Substitutions in a minibinder against an insect 1-Cys peroxiredoxin

The starting design was an 87-residue minibinder modelled against a 1-Cys peroxiredoxin from Neoptera, with its first helix lying across the target surface. All structures and outcomes described here were computed, and none was measured.

Target sequence: MRLGTVVPDFSAVTTKGPINFYEWVGESWCVLFSHPSDFTPVCTTELGKMAVLVDEFTKRSVKVLGLSCDKLESHVDWINDIKSYCLDIKGEFPYPIISDSTRDLAVQLDMISEEDKDNVELALTIRSLYIIGPDKKVKLMMVYPTSTGRNIQEILRCIDSLQLCDRKNTIATPANWVPGEKVMILPTVKDEDLDTLFPNGYEKRSMPSSVDYLRTTTDY

Starting design: RKTRSKRSRKFFKALANFLLDMSGIDYKKTGKFNKDEAVKTLKKIEFDEDEIEILLDFLKERIEEHGGKTSDEDLDEFLELVKEVYQ

In silico complex, binder last:
Amino acid sequence: MRLGTVVPDFSAVTTKGPINFYEWVGESWCVLFSHPSDFTPVCTTELGKMAVLVDEFTKRSVKVLGLSCDKLESHVDWINDIKSYCLDIKGEFPYPIISDSTRDLAVQLDMISEEDKDNVELALTIRSLYIIGPDKKVKLMMVYPTSTGRNIQEILRCIDSLQLCDRKNTIATPANWVPGEKVMILPTVKDEDLDTLFPNGYEKRSMPSSVDYLRTTTDY
Amino acid sequence: RKTRSKRSRKFFKALANFLLDMSGIDYKKTGKFNKDEAVKTLKKIEFDEDEIEILLDFLKERIEEHGGKTSDEDLDEFLELVKEVYQ
């Protein structure tokens, strides 16, 4: 799995019924993420907090899809524990969770650790997360060890950057960017085009090298 | 039969797995076969009422016979029935 890989179409059993991935995702963005095991503490917090924030993903045209190697019955029972931990989850659990008990998808999607690659039948998924664009290409990857819970707000921040730069191919977001802060103007943008592209302003920073590559704007 | 979405064998296997597992889970909890989830799912996938009845009869028979537990043989047989009915 690499940035720009086309995620192949697949069929899967989920808590919300069988899906065919391309049909299910449609023209939306997708967060496809794996967790090691049902009925464990870190995983419960992660899927719970994702569920609490599902509307933030929906607002951004992003569908959420979970995955582990647990059986469907395990997911169905575990959802009750997740909802008791996160009381803000009202009604039905809001996103599907894939049961990949054969590990076929986990292997195909590179969600198994190097240590477990030769023992797949007993392997558990790591904390993988892919942000997939409407073109079915992997735009961003987060791969965490089992000991590190994922930050849902960071996932949303990354989506904001990806979607902004998809809409505006003249910019990139800098280190520590949060939405609303200045962005970098790409080196491919000519100085003569700056007034047209960024009519509300931009800044050019002199560099010791005398190379004029560091230009910023909040006009986005 | 009327035109509907083409489905792969892998999709039919996921559907068959889902229907057997969910019906089995519900049976283990209640002691009765409950058709509601199966009907809801099959309607979404464009099965008509007669087709749904055929599939429900199979599900009910196997779930009740085996106490909500299903075998690989049940899955293989149901998968072939699901494919035949859809096509």

Along binder helix 1, F11 made a backbone hydrogen bond to target S11 and rested on the strand residues P18, I19 and N20. Binder A14 lay against target A12, and binder L15 against target P18. Binder F18 spanned target V13, K16, G17, P18 and L72. Further along, the helix met a helical part of the target: binder M22 contacted L72 and V76, I25 contacted E73, and K28 and K29 formed salt bridges with E73 and D77, respectively. Outside this helix, binder loop residue R7 paired with target E23, and T41 of binder helix 2 touched target P18.

1. S5K gave a better predicted binder than the starting design. The serine, in the binder loop before helix 1, had only grazed target E23. The longer lysine lay against that glutamate and formed a salt bridge with it, while binder F11 lost its contact with target N20. A second positive charge beside E23 probably outweighed that loss. This variant became the current lead.

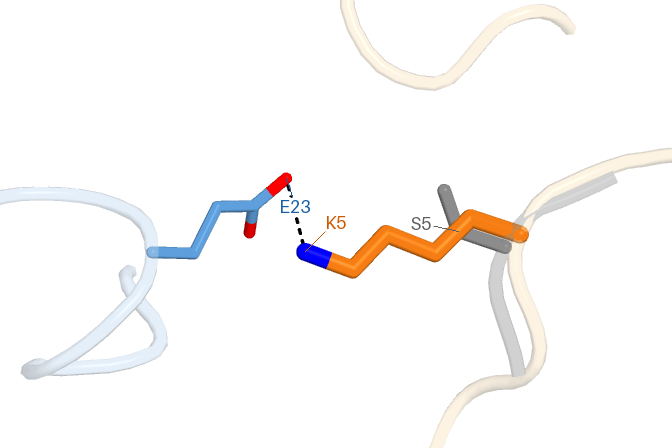
S5K beside target E23, with the old side chain in gray, the new one in orange and target residues in blue. The close-ups each come from a single predicted structure, whose polar contacts are dashed; some don't hold up in repeat predictions, and the text doesn't count them.

2. F18V+T41E was predicted to weaken binding greatly, and the variant could not be placed reliably on the target. In the lead, binder F18 covered target V13, K16, G17, P18 and L72, while T41 lay at the edge of target P18. Valine may have been too small to replace the ring, and glutamate may have suited the nonpolar proline poorly, but the two effects could not be separated. Neither substitution was kept.

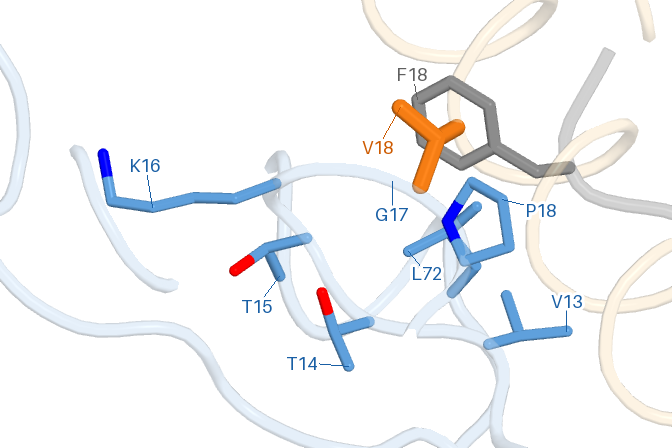
F18V, laid onto the earlier design's pose, with target V13 to P18 and L72.

3. With R7N, predicted affinity was far lower than for the current lead. The binder's loop arginine had formed a salt bridge with target E23, and the variant had no well-defined binding mode. Asparagine is shorter and neutral, so the result suggested that K5 alone could not make up for the lost charge pair. R7 was retained.

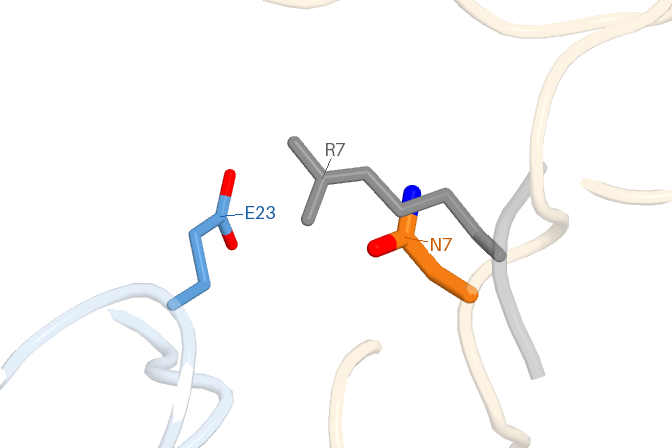
R7N near target E23, superimposed on the earlier design's pose.

4. I25L produced a much poorer predicted binder and was set aside. Isoleucine at this helix 1 position had rested against target E73, whereas the leucine variant yielded no dependable complex. The two side chains have the same size and differ in where they branch, so shape may have mattered, although the contacts did not explain so large an effect.

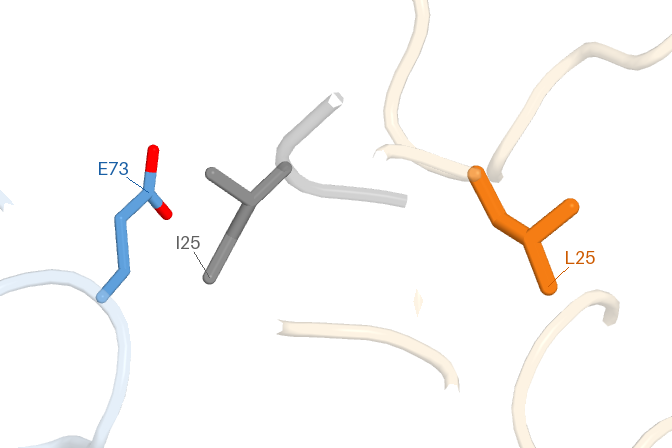
I25L and target E73, shown in the earlier design's pose.

5. N17E was predicted to strengthen binding. Both asparagine and glutamate at this helix 1 position made only glancing contact with target V13, so no new interaction accounted for the gain. Glutamate generally favors a helix more than asparagine does, and it may have steadied the segment carrying most of the interface. The current lead now held S5K+N17E.

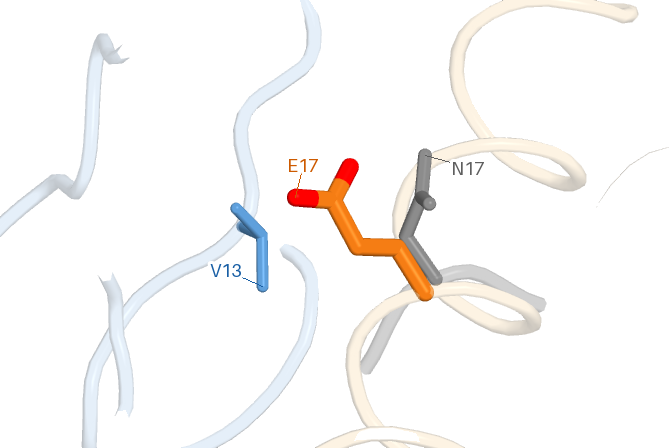
N17E next to target V13.

6. Y27S lowered predicted affinity sharply and was not carried forward. Binder Y27, in helix 1, had no persistent contact with the target, yet the serine variant lacked a reliable bound position. The effect was presumably indirect. A large aromatic side chain can support the binder's own fold, and serine would fill little of that space.

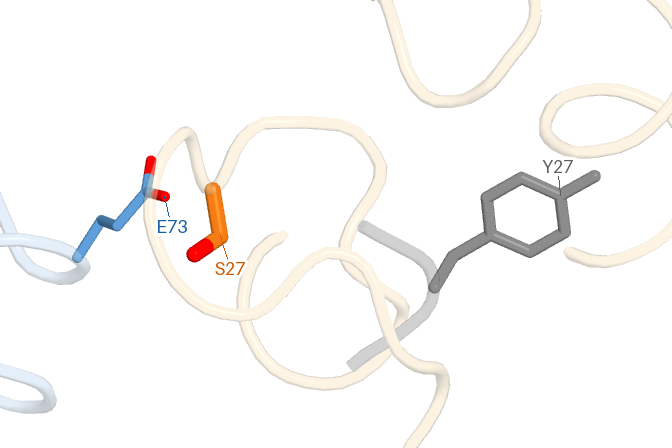
Y27S, overlaid on the earlier design's pose, with target E73.

7. The I25V variant was a poorer predicted binder than the current lead. In that lead, binder I25 reached both E73 and V76 on the target helix, while valine kept only E73. Valine shares isoleucine's branching but is one carbon smaller, which plausibly cost it the hydrophobic contact with V76. The shared branching might also explain why the penalty was milder than for leucine. Isoleucine stayed.

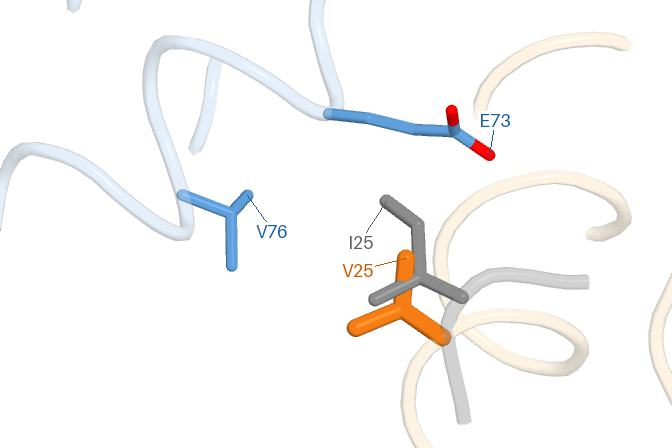
I25V with target E73 and V76.

8. For L15P, predicted affinity fell far below that of the lead. Binder L15 had sat against target P18, and no trustworthy complex emerged after the substitution. Proline lacks the backbone amide hydrogen needed within a helix, so it probably distorted helix 1 as well as removing the leucine's contact. The lead was unchanged.

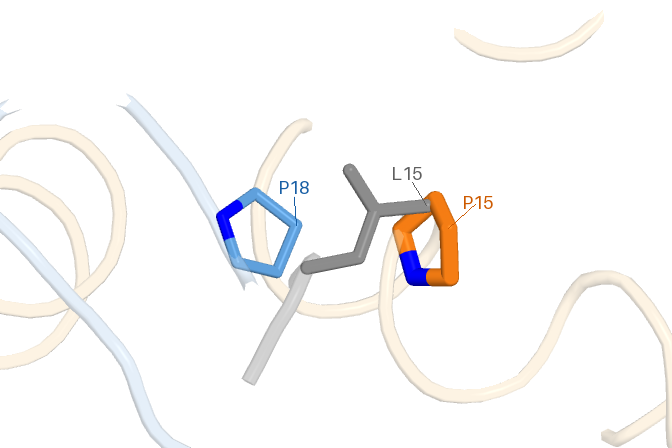
L15P beside target P18, placed in the earlier design's pose.

9. K10N+I45K made a much poorer predicted binder, and both substitutions were dropped. Binder K10 in helix 1 had only brushed target S11, as I45 in helix 2 had brushed target P18. Such marginal contacts did not explain why the variant's placement became uncertain. Asparagine might have destabilized helix 1, or lysine might have put a charge into nonpolar packing, but neither was tested alone.

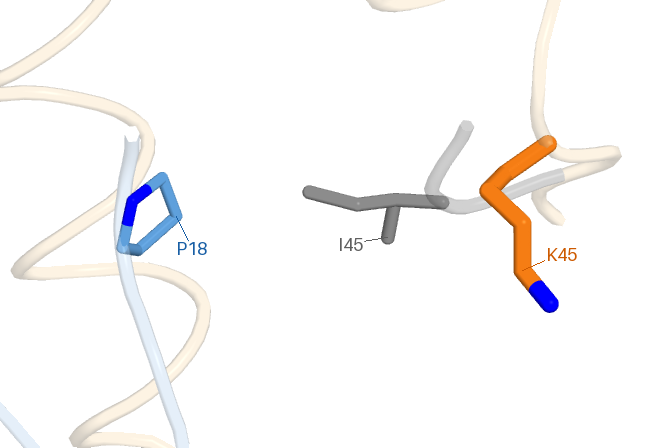
I45K, laid onto the earlier design's pose, near target P18.

10. L15R was predicted to weaken binding severely. The leucine's contact with target P18 gave way to a model with no settled interface. Arginine, unlike proline, is well tolerated in helices, so this result and step 8 together suggested that the position also needed a nonpolar side chain to lie against the target's proline ring. L15 was kept.

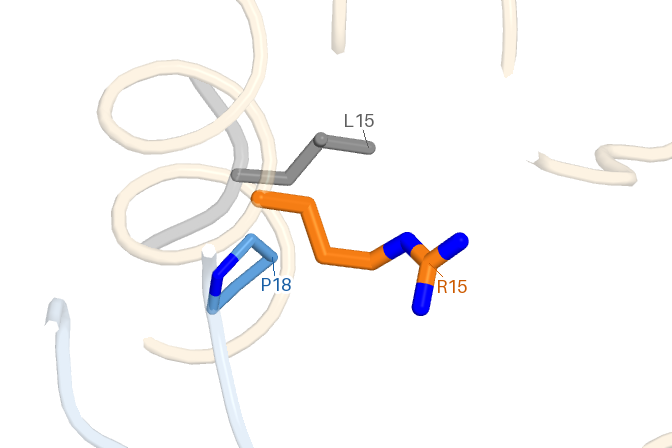
L15R and target P18, shown in the earlier design's pose.

11. With E17F, the design became a far poorer predicted binder. Binder E17 had been only just within reach of target V13, and the phenylalanine variant could not be positioned with confidence. So small a contact did not account for the loss. A bulky hydrophobic ring may have been ill suited to the rim of the interface, where the lead kept its glutamate.

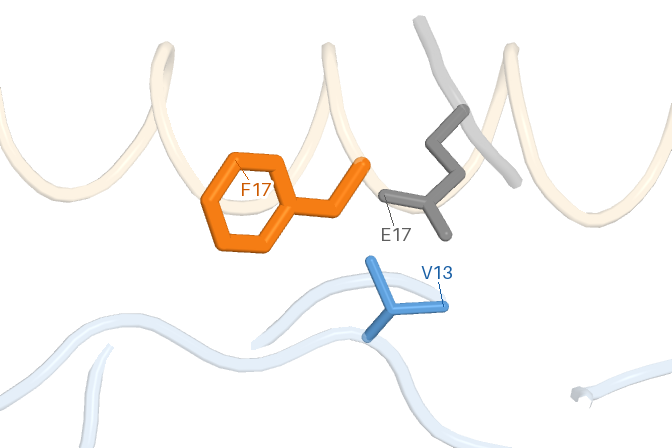
E17F beside target V13.

12. With F18Y+D21V, predicted affinity was far higher than for the current lead. In binder helix 1, tyrosine preserved the phenylalanine's contacts with target V13, K16, G17 and P18. One turn along, D21 had merely skimmed target L72, whereas valine settled against both L72 and E73. Binder M22 lost its own contact with L72. Replacing a carboxylate with a nonpolar group beside a leucine and a glutamate plausibly improved packing and relieved charge repulsion, but neither substitution was made alone, so the gain belonged to the pair. The current lead became S5K+N17E+F18Y+D21V.

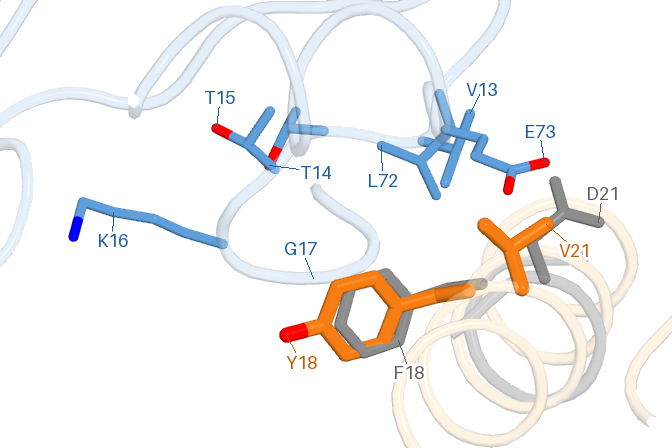
F18Y+D21V with target V13 to G17, L72 and E73.

13. L15M left predicted affinity essentially unchanged. Methionine lay against target P18 just as the binder's leucine had. Both are nonpolar, similar in size and comfortable in a helix, which probably explained why this substitution was tolerated when proline and arginine were not. As it offered no clear gain, the lead retained L15.

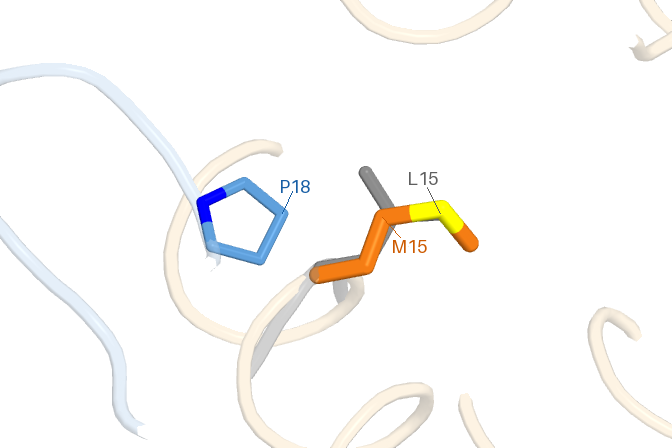
L15M next to target P18.

14. E17A+K28F was predicted to weaken binding by a wide margin and was not adopted. In helix 1 of the lead, E17 lightly touched target V13 and L72, and K28 formed a salt bridge with target E73. The variant had no reliable bound arrangement. Phenylalanine cannot form that salt bridge, making its loss a plausible cause, although removal of the binder's glutamate could also have contributed.

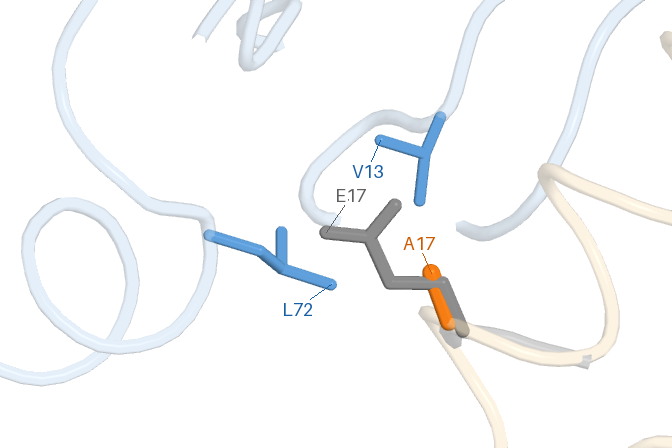
E17A with target V13 and L72.

15. F11L gave a much poorer predicted binder. Early in helix 1, the ring of binder F11 had covered target S11, P18 and I19, and with leucine the complex was no longer well defined. Hydrophobic character alone appeared insufficient here, perhaps because a broad, flat ring was needed to span these strand residues. F11 remained in the lead.

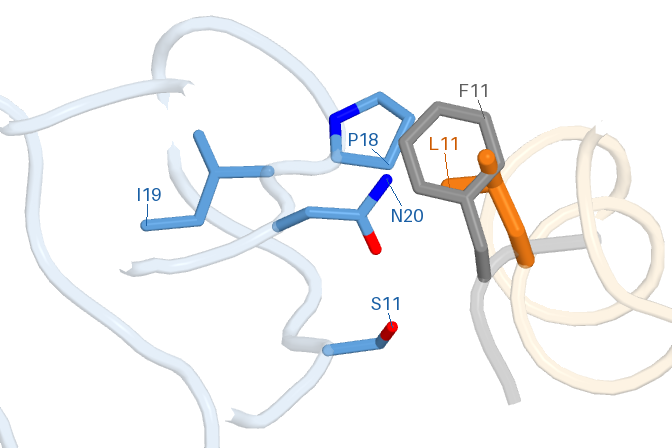
F11L among target S11, P18, I19 and N20.

16. Predicted affinity was far lower with Y18S. Binder Y18 had lain across target V13, K16, G17 and P18, whereas serine made only faint contact with V13, G17, P18 and L72. Binder M22 regained its contact with target L72, evidently without compensating. Since serine keeps a hydroxyl group but lacks the ring, the aromatic surface was probably the main contribution of tyrosine, which was retained.

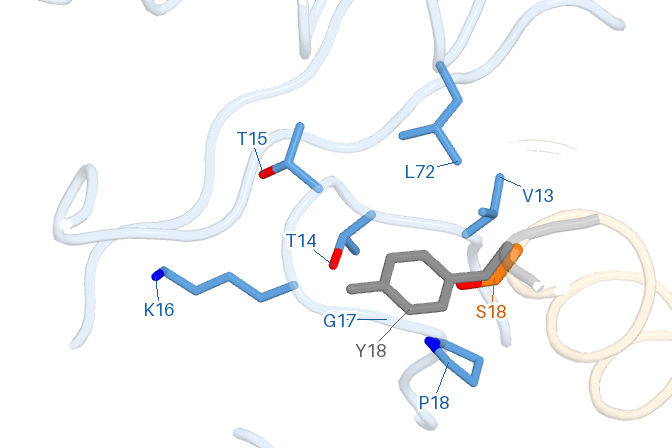
Y18S with target V13 to P18 and L72.

17. Y18S+M22I was a poorer predicted binder than the current lead, which stayed in place. Serine kept only target G17 among the tyrosine's partners. Binder M22 had rested on target V76, while isoleucine just grazed target T15. The penalty was smaller than for Y18S alone, suggesting that M22I partly offset it, though the contacts did not clearly show how. M22I was not tested alongside tyrosine.

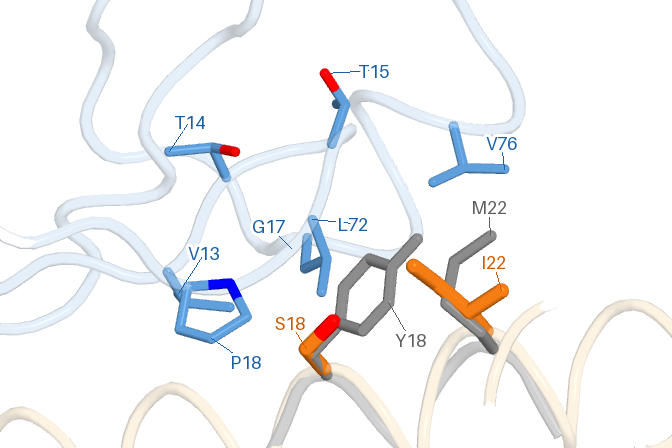
Y18S+M22I with target V13, T14, T15, G17, P18, L72 and V76.

The best design overall was the lead from step 12, carrying S5K+N17E+F18Y+D21V. It was a far better predicted binder than the starting design, and its interface was modelled with confidence.

Final design: RKTRKKRSRKFFKALAEYLLVMSGIDYKKTGKFNKDEAVKTLKKIEFDEDEIEILLDFLKERIEEHGGKTSDEDLDEFLELVKEVYQ

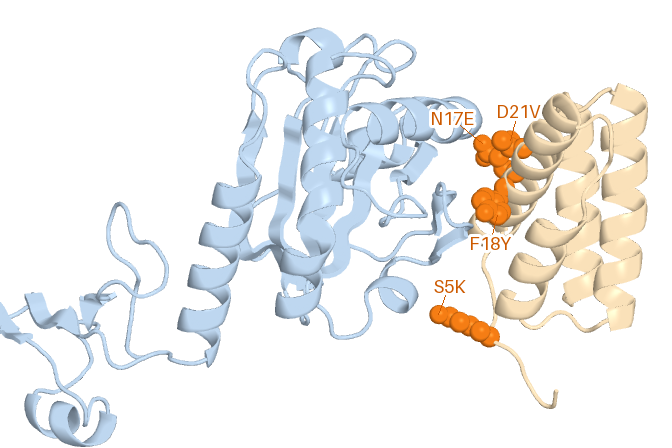
The whole final complex, with the target in pale blue, the binder in pale orange and the side chains that differ from the start as orange spheres.

Against this target, the predictions favored a helix with a largely nonpolar face and positive charges near both ends. On the target's strands and loop from S11 to I19, they favored aromatic rings at binder positions 11 and 18, with leucine or methionine at 15 against target P18. Binder A14, which was never varied, fitted against target A12, V13 and P18. On the target helix bearing L72, E73 and V76, the preferred binder residues were V21 (assessed only together with Y18), M22 and, quite specifically, I25. The flanking salt bridges joined binder K5 and R7 to target E23, and binder K28 to target E73. At binder position 17, glutamate was favored over asparagine or phenylalanine despite making little contact.

The predictions argued against shrinking either aromatic side chain, placing proline or arginine at 15, reshaping or shortening I25, and removing the charge of R7. Replacing K28 was also unfavorable in the one combination tried. They further advised caution with binder residues such as Y27, which appeared to matter even without a lasting contact with the target.